Designing a minibinder against an Umboniibacter acetyltransferase

The chemical problem at this site is to cover greasy side chains while satisfying the charges and exposed backbone groups that lie among them. The target is a GNAT family acetyltransferase from Umboniibacter, possibly a single domain of it, and our binder is a helical protein of 94 residues. Every structure and every change in binding here is computed, with nothing measured at the bench.

The target sequence: MRIYAAGLGDVPLIAPLFDSYRQFYQCQSDIAAATSYLYERLAADECHVFAAEHEGRIVGFTLLYASYCSLALMPIYILYDLYVDASARRLSVASKLMTAAEEFAKERGACRIQLETNHSNTTAIKLYETRGYELDTVYRAYIREFA

The starting binder: SSSSSSSSRWQQRRQQRQMAKEQMMLALLLDMDDEDDLEEFLGSLSDSELEDLIEMVERFNRMSPSEEIEELLELARSIRDRRRRSGGGRRRRH

A model of the two together, with the target as the first chain:
């Protein structure tokens, strides 16, 4: 099993899995749109994808979005998606993908890596804290939806 | 506000995002291959946290059944059942 940073050439291998991930959560399938999305974000250095390969097949990925902290004048990374195929559970894929994302953020000079979980999911909160994440109790996110 | 179809789509997107974030947590939990570490983590949950986890795992098991999810569910239910028999908590967990 191998973890690697996906480049532009890897998009055709990852996009179908990314589309399947979206479909599992009841998004409409669109491989062409998923491919264009990943290609554009990777080419612009706006996202970063780490893939897990096992026995010649992609079995998981994590996706980070790049952002910045104005007060620190440093990059930050948002660990946005983490998916592991059911056939690859118990292979430490999720843990290794998260570690790769965290090491990448450190190597890029980021002041932090962050993620979101449901406010009411105290189990997730405890789990992420065992990995060294700390709950943000200072800021609230307000959302205004556009059609 | 009580707007119509756009409010409904917002709620659908929120639910999808919630499920995806729950799956991220579940993937990490199922990655714990040391059974003692997993049992220790589950044992650290309050009664209400354990019930919430069981309900979430049950939903995922209905959507995507697997042996690993069933084993996690069995373990979590076992801890819950032991607490219920001992009157609201485990007195001996060693």
């Amino acid at each position: 099993m191998r973890i690697y940073a996906a480049g532009l050439g890897d998009v055709p291998l990852i996009a179908p899995l990314f589309d399947s991930y979206r479909q599992f959560y009841q998004c409409q399938s669109d491989i062409a749109a998923a491919t264009s999305y990943l290609y554009e974000r990777l080419a612009a250095d706006e996202c970063h994808v780490f893939a897990a390969e096992h026995e010649g097949r992609i079995v998981g990925f994590t996706l980070l979005y790049a952002s910045y902290c104005s007060l620190a004048l440093m990059p930050i990374y948002i660990l946005y998606d983490l998916y592991v195929d059911a056939s690859a559970r118990r292979l430490s894929v999720a843990s290794k993908l998260m570690t790769a994302a965290e090491e990448f953020a450190k190597e890029r000079g980021a002041c932090r890596i962050q993620l979101e979980t449901n406010h009411s999911n105290t189990t997730a909160i405890k789990l992420y804290e065992t990995r060294g994440y700390e709950l943000d109790t200072v800021y609230r996110a307000y959302i205004r939806e556009f059609a | 506000s009580s707007s119509s179809s756009s409010s409904s789509r917002w709620q659908q997107r929120r639910q999808q995002r919630q499920m995806a974030k729950e799956q991220m947590m579940l993937a990490l939990l199922l990655d714990m291959d040391d059974e003692d570490d997993l049992e220790e983590f589950l044992g650290s949950l309050s009664d209400s946290e354990l019930e919430d986890l069981i309900e979430m795992v049950e939903r995922f098991n209905r959507m995507s059944p697997s042996e690993e999810i069933e084993e996690l569910l069995e373990l979590a239910r076992s801890i819950r059942d032991r607490r219920r028999r001992s009157g609201g908590g485990r007195r001996r967990r060693h």

The binder lays its first helix across the site, with three more helices around the edges. Each mutant is compared with the baseline, the best design so far. Mutations are always in the binder, and the residues they touch are the target's.

1. We begin with alanine 27 to aspartate and phenylalanine 41 to leucine. The alanine grazes Val84 and Ala94, while the phenylalanine rests on Thr123, Lys126, Leu127 and Thr130. The calculation favors this mutant, and both mutations enter the baseline. The aspartate packs on Val84 and forms a salt bridge with Arg89, and the leucine keeps Lys126 and Leu127. The new charge pair is a plausible reason, though we cannot separate the two mutations.

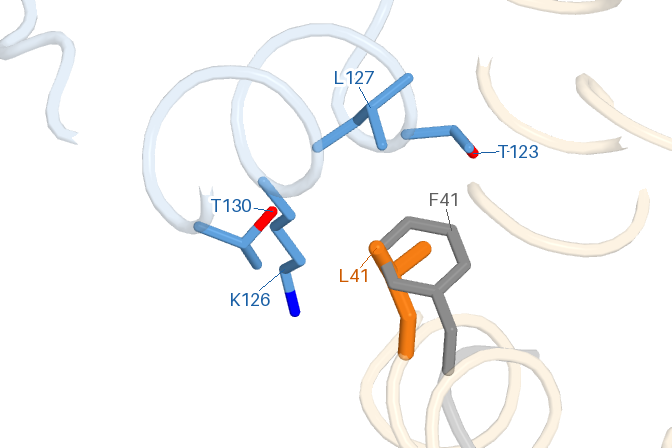
Phenylalanine 41 to leucine beside Thr123, Lys126, Leu127 and Thr130, with the old side chain gray, the new one orange and target residues blue. These views use one predicted model apiece and draw its polar contacts as dashes; the description keeps to bonds found in a majority of the models.

2. Next come glutamine 23 to methionine, methionine 24 to glutamine, serine 64 to arginine and serine 66 to glutamate. Glutamine 23 hydrogen-bonds to Tyr25, methionine 24 sits against Leu79, Leu82 and Tyr128, and both serines bond to Arg89. This combination is strongly disfavored. Methionine 23 still touches Tyr25 and the glutamate pairs with Arg89, but arginine 64 loses its bonds there. Glutamine 24 leaves Leu79 and Tyr128 and bonds to the Tyr80 backbone, probably a poor exchange for hydrophobic packing.

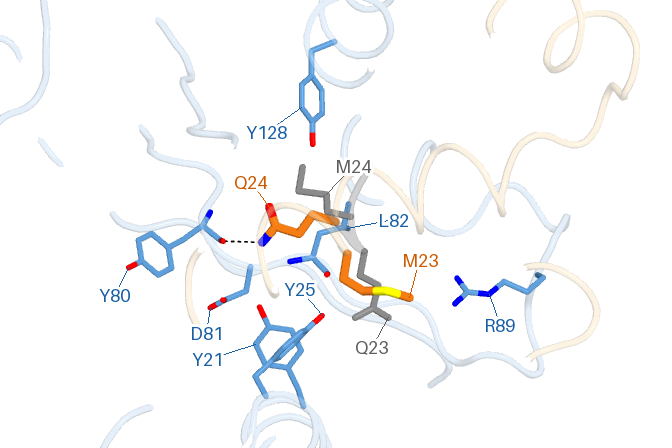
Methionine 24 to glutamine and glutamine 23 to methionine, with Tyr25, Tyr80, Leu82 and Tyr128.

3. Now we take methionine 25 to aspartate, aspartate 31 to glutamate, glutamate 49 to leucine and leucine 53 to glutamine. The methionine and leucine pack on Thr123, glutamate 49 bonds to Thr122, and aspartate 31 bonds to the backbone from Ser92 to Ser95. The calculation goes heavily against the mutant. Glutamate 31 keeps most of those backbone bonds, but leucine 49 loses Thr122. Glutamine 53 bonds to Thr123, and aspartate 25 to Thr117, Asn121 and Tyr128. These bonds may not repay the cost of taking a charge out of water.

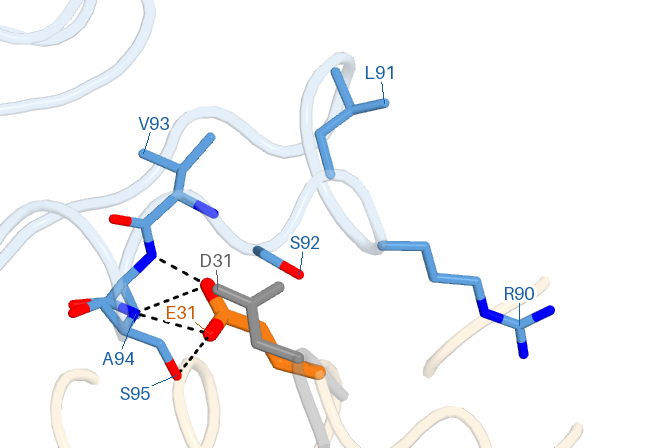
Aspartate 31 to glutamate beside Ser92, Val93, Ala94 and Ser95.

4. Consider arginine 13 to leucine with glutamine 16 to methionine. The arginine has no lasting contact in this baseline, while the glutamine lies on Tyr25 and bonds to its backbone. The calculation is indifferent, so the baseline stays. The leucine finds no partner and the methionine keeps only the packing, suggesting that the hydrogen bond is dispensable.

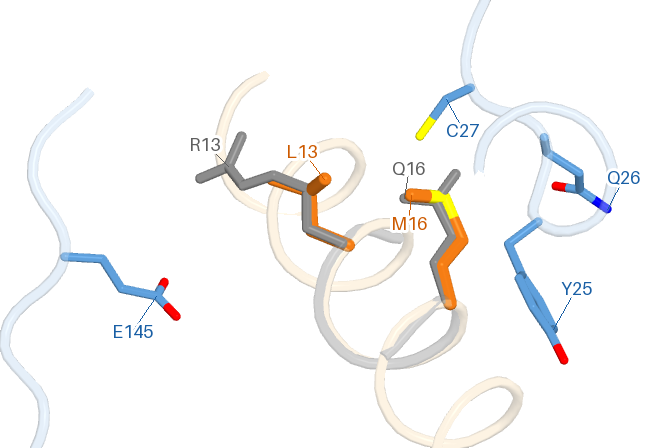
Glutamine 16 to methionine and arginine 13 to leucine, with Tyr25, Gln26 and Glu145.

5. This mutant carries lysine 21 to glutamine and phenylalanine 60 to histidine. The lysine bonds to the Tyr80 backbone and packs on Glu116, and the phenylalanine touches Phe24 and Arg89. The pair is favored and becomes the baseline. The glutamine bonds to the Glu116 backbone, while the histidine makes no steady contact. A neutral side chain may be easier to bury at 21, but the contacts alone do not explain the gain.

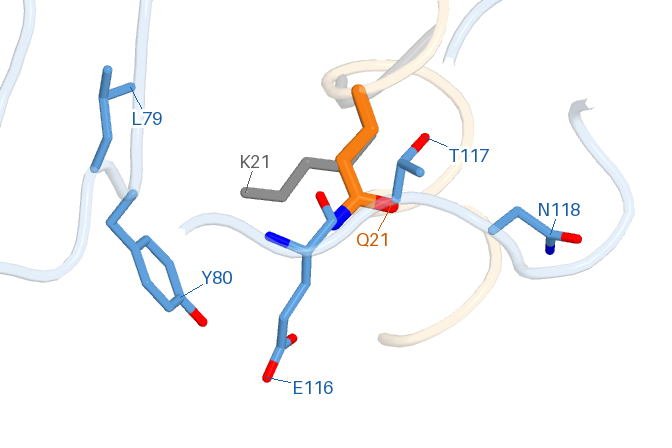
Lysine 21 to glutamine near Tyr80, Glu116 and Thr117.

6. Here we have glutamine 12 to arginine, glutamine 23 to methionine, leucine 42 to phenylalanine and serine 86 to threonine. Glutamine 12 brushes Gln26, glutamine 23 now only skims Tyr25 and Arg89, and the others have no regular partner. The calculation favors the set, and all four carry forward. The methionine skims the same residues, the phenylalanine just reaches Thr123, and the arginine and threonine hold nothing. These contacts offer no clear explanation, although methionine 23 now looks an unlikely culprit in mutant 2.

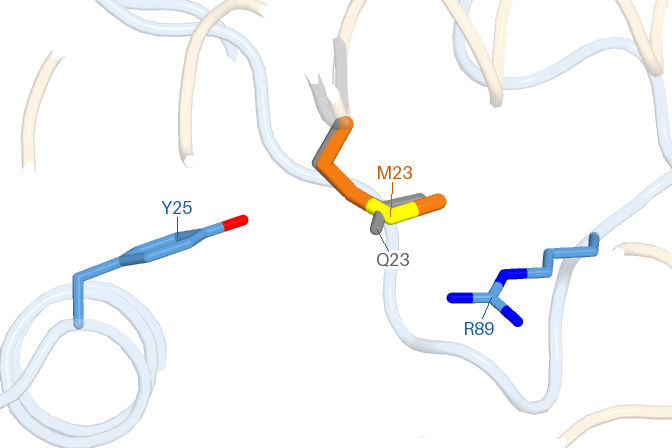
Glutamine 23 to methionine beside Tyr25 and Arg89.

7. We turn to serine 4 to phenylalanine and aspartate 52 to glutamine, where neither original holds on to the target. The result is neither favored nor disfavored, and we keep the baseline. The phenylalanine stays free, and the glutamine gains a bond to the Ser120 backbone. At the rim, such a bond may simply replace one to water.

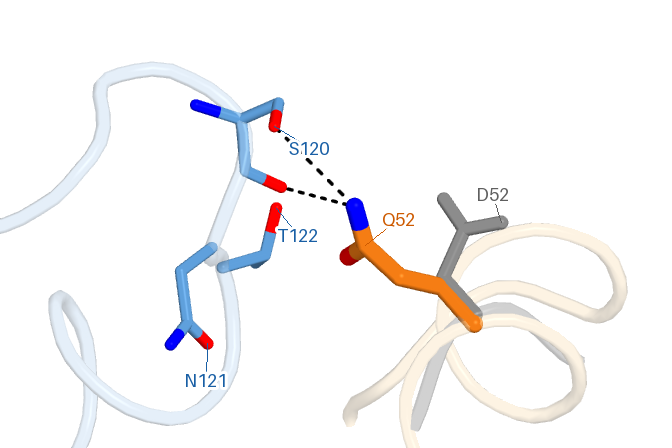
Aspartate 52 to glutamine near Ser120, Asn121 and Thr122.

8. The next mutations are tryptophan 10 to phenylalanine and valine 57 to isoleucine. The tryptophan leans on Glu145, and the valine has no steady target contact. Predicted binding is essentially unchanged, so neither is kept. The phenylalanine touches Ile143 and Glu145, and the isoleucine engages nothing. Either ring seems adequate at 10.

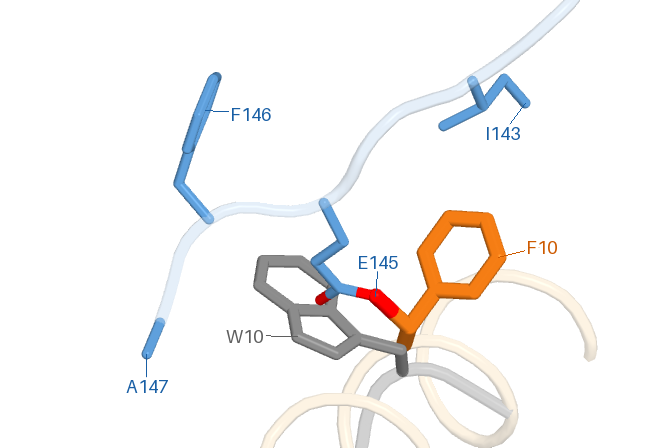
Tryptophan 10 to phenylalanine beside Ile143 and Glu145.

9. Serine 4 to phenylalanine returns, now with serine 64 to glutamate. Serine 4 is free, and serine 64 touches Phe24. The calculation shows no preference, leaving the baseline in place. The phenylalanine again finds nothing, while the glutamate keeps Phe24 and pairs with Arg89. That arginine already has the binder's Asp27, so another acid may add little.

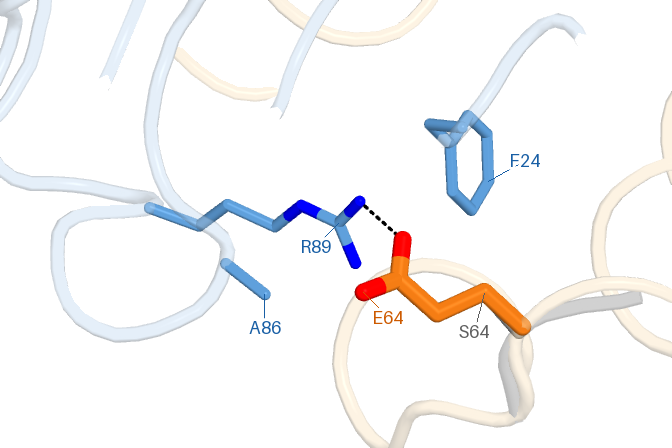
Serine 64 to glutamate with Phe24, Ala86 and Arg89.

10. Take glutamine 21 to asparagine, glutamate 22 to methionine, aspartate 31 to asparagine and leucine 45 to tyrosine. The glutamine bonds to the Glu116 backbone, the glutamate grazes Asn121, the aspartate binds the backbone around Ala94, and the leucine covers Thr122 and Lys126. This mutant is sharply disfavored. The binder can no longer be placed reliably, so we cannot read new contacts. One suspect is the lost charge at 31, because a carboxylate suits the free backbone NH groups at the start of a target helix.

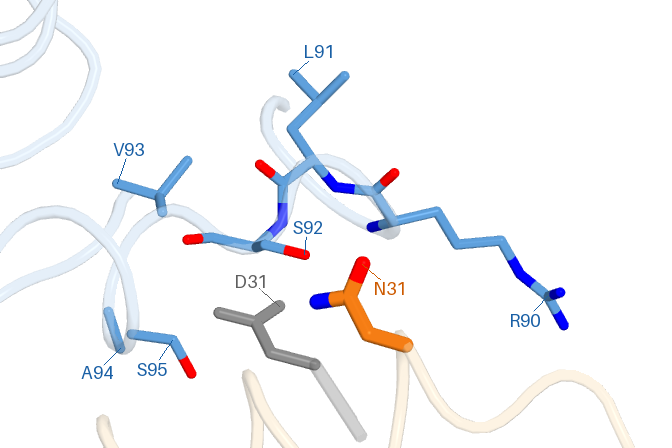
Aspartate 31 to asparagine near Ser92, Val93, Ala94 and Ser95.

11. Now come glutamine 18 to arginine, glutamate 22 to methionine, aspartate 33 to tyrosine and glutamate 68 to arginine. The glutamine bonds to Asn118, glutamate 22 and the aspartate lightly touch Asn121 and Ser92 respectively, and glutamate 68 lies against Arg89 and Arg90. The calculation disfavors this by a wide margin. Again the binder's position is uncertain. Arginine 68 would plausibly repel the target's arginines, but methionine 22, shared with mutant 10, could contribute to both losses.

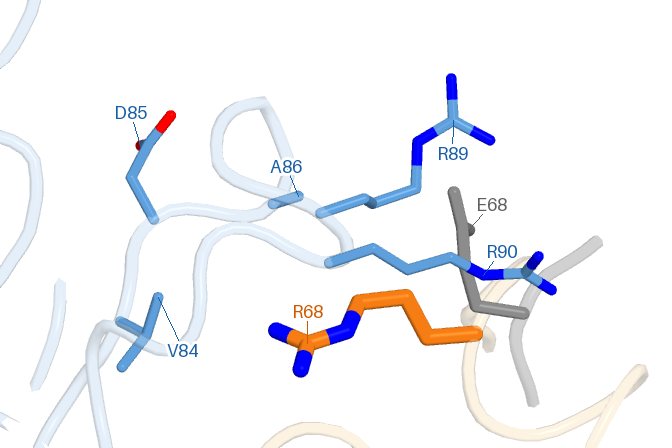
Glutamate 68 to arginine near Asp85, Arg89 and Arg90.

12. We try glutamine 15 to arginine and glutamine 21 to isoleucine. The first has no stable partner, and the second bonds to the Glu116 backbone. The calculation finds them level with the baseline, which stands. The arginine remains unengaged, and the isoleucine packs on Glu116 and Thr117. Packing can apparently substitute for the hydrogen bond.

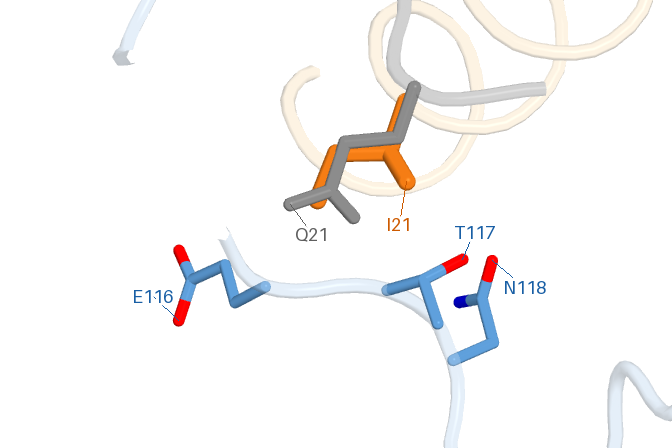
Glutamine 21 to isoleucine beside Glu116, Thr117 and Asn118.

13. This set is glutamine 18 to histidine, methionine 23 to isoleucine, aspartate 27 to isoleucine and leucine 28 to phenylalanine. The glutamine bonds to Asn118, the methionine skims Tyr25, the aspartate pairs with Arg89, and the leucine nestles among Ala94, Met98, Leu127 and Tyr128. It is strongly disfavored. Isoleucine 23 packs on Phe24 and Tyr25, and isoleucine 27 on Tyr83 and Val84, but the Asn118 bond and the salt bridge from 27 are gone. The phenylalanine leaves Tyr128 for Ser95 and Arg131. Lost polar partners and an oversized ring could both matter.

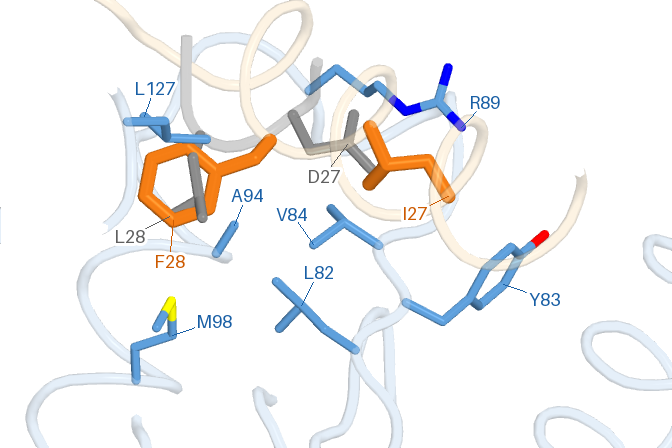
Leucine 28 to phenylalanine and aspartate 27 to isoleucine, with Val84, Arg89, Ala94, Met98 and Leu127.

14. Next are leucine 28 to isoleucine, leucine 30 to methionine, phenylalanine 42 to glutamate and glutamate 71 to glycine. Leucine 28 occupies the pocket by Met98, leucine 30 covers Arg89 and Arg90, the phenylalanine grazes Thr123, and the glutamate pairs with Arg90. The calculation disfavors the mutant. The isoleucine loses Ala94, the methionine packs on Arg89 and bonds to Arg90 through its backbone, and positions 42 and 71 lose contact. A poorer pocket fit or the missing salt bridge may be responsible, and glycine may also weaken the helix.

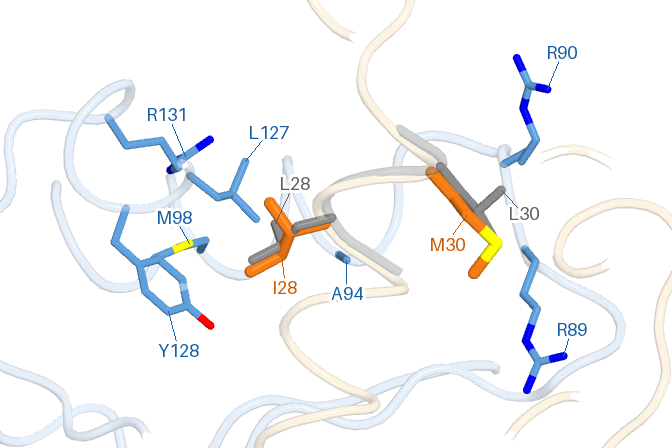
Leucine 28 to isoleucine and leucine 30 to methionine, with Arg89, Arg90, Ala94, Met98 and Tyr128.

15. We pair tryptophan 10 to phenylalanine with glutamate 49 to aspartate. The tryptophan touches Glu145, and the glutamate bonds to Thr122. The calculation registers no real difference, and the baseline holds. Both replacements keep those contacts, so these positions seem to tolerate a smaller side chain of similar chemistry.

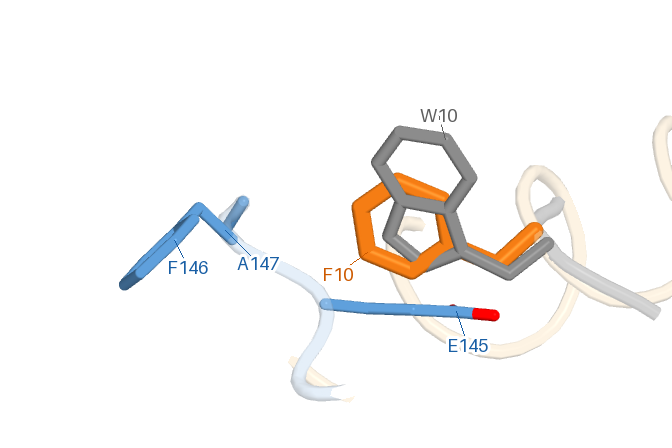
Tryptophan 10 to phenylalanine near Glu145, Phe146 and Ala147.

The best design is therefore mutant 6, which also inherits the mutations of mutants 1 and 5. The calculation favors it greatly over the start and models its interface with confidence.

The final binder: SSSSSSSSRWQRRRQQRQMAQEMMMLDLLLDMDDEDDLEELFGSLSDSELEDLIEMVERHNRMSPSEEIEELLELARSIRDRRRRTGGGRRRRH

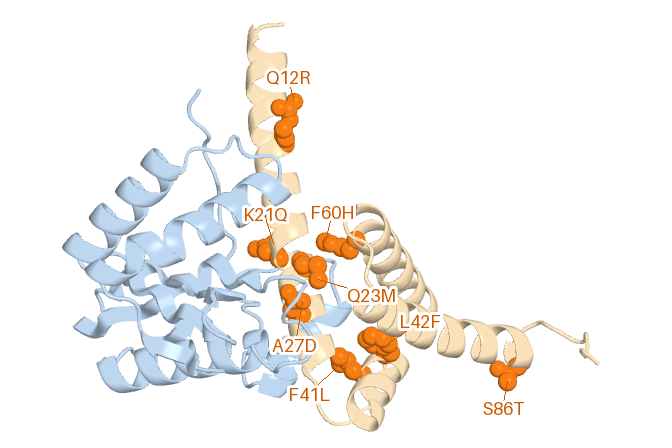
The whole final complex, with the target pale blue, the binder pale orange and side chains that differ from the start as orange spheres.

So what does this target want? Because the mutations came in groups, our assignments are inferences. The predictions favor a first helix with flexible or aliphatic hydrophobic side chains at its center: the binder's Met24 and Leu28 against the target's Leu82, Met98 and Tyr128, and the binder's Met25 against the target's Ala124 and Leu127. They favor acids alongside, with the binder's Asp31 capping the target helix after Ser92, and the binder's Asp27, Glu68 and Glu71 facing the target's Arg89 and Arg90. Elsewhere on the binder, they accept glutamine or isoleucine at 21, either aromatic tried at 10 and either acid at 49.

The disfavored combinations suggest avoiding polar residues at 24 and 25, a reshaped side chain at 28, methionine at 22, and removal or reversal of those negative charges. Extra polar contacts at the rim bring little predicted benefit.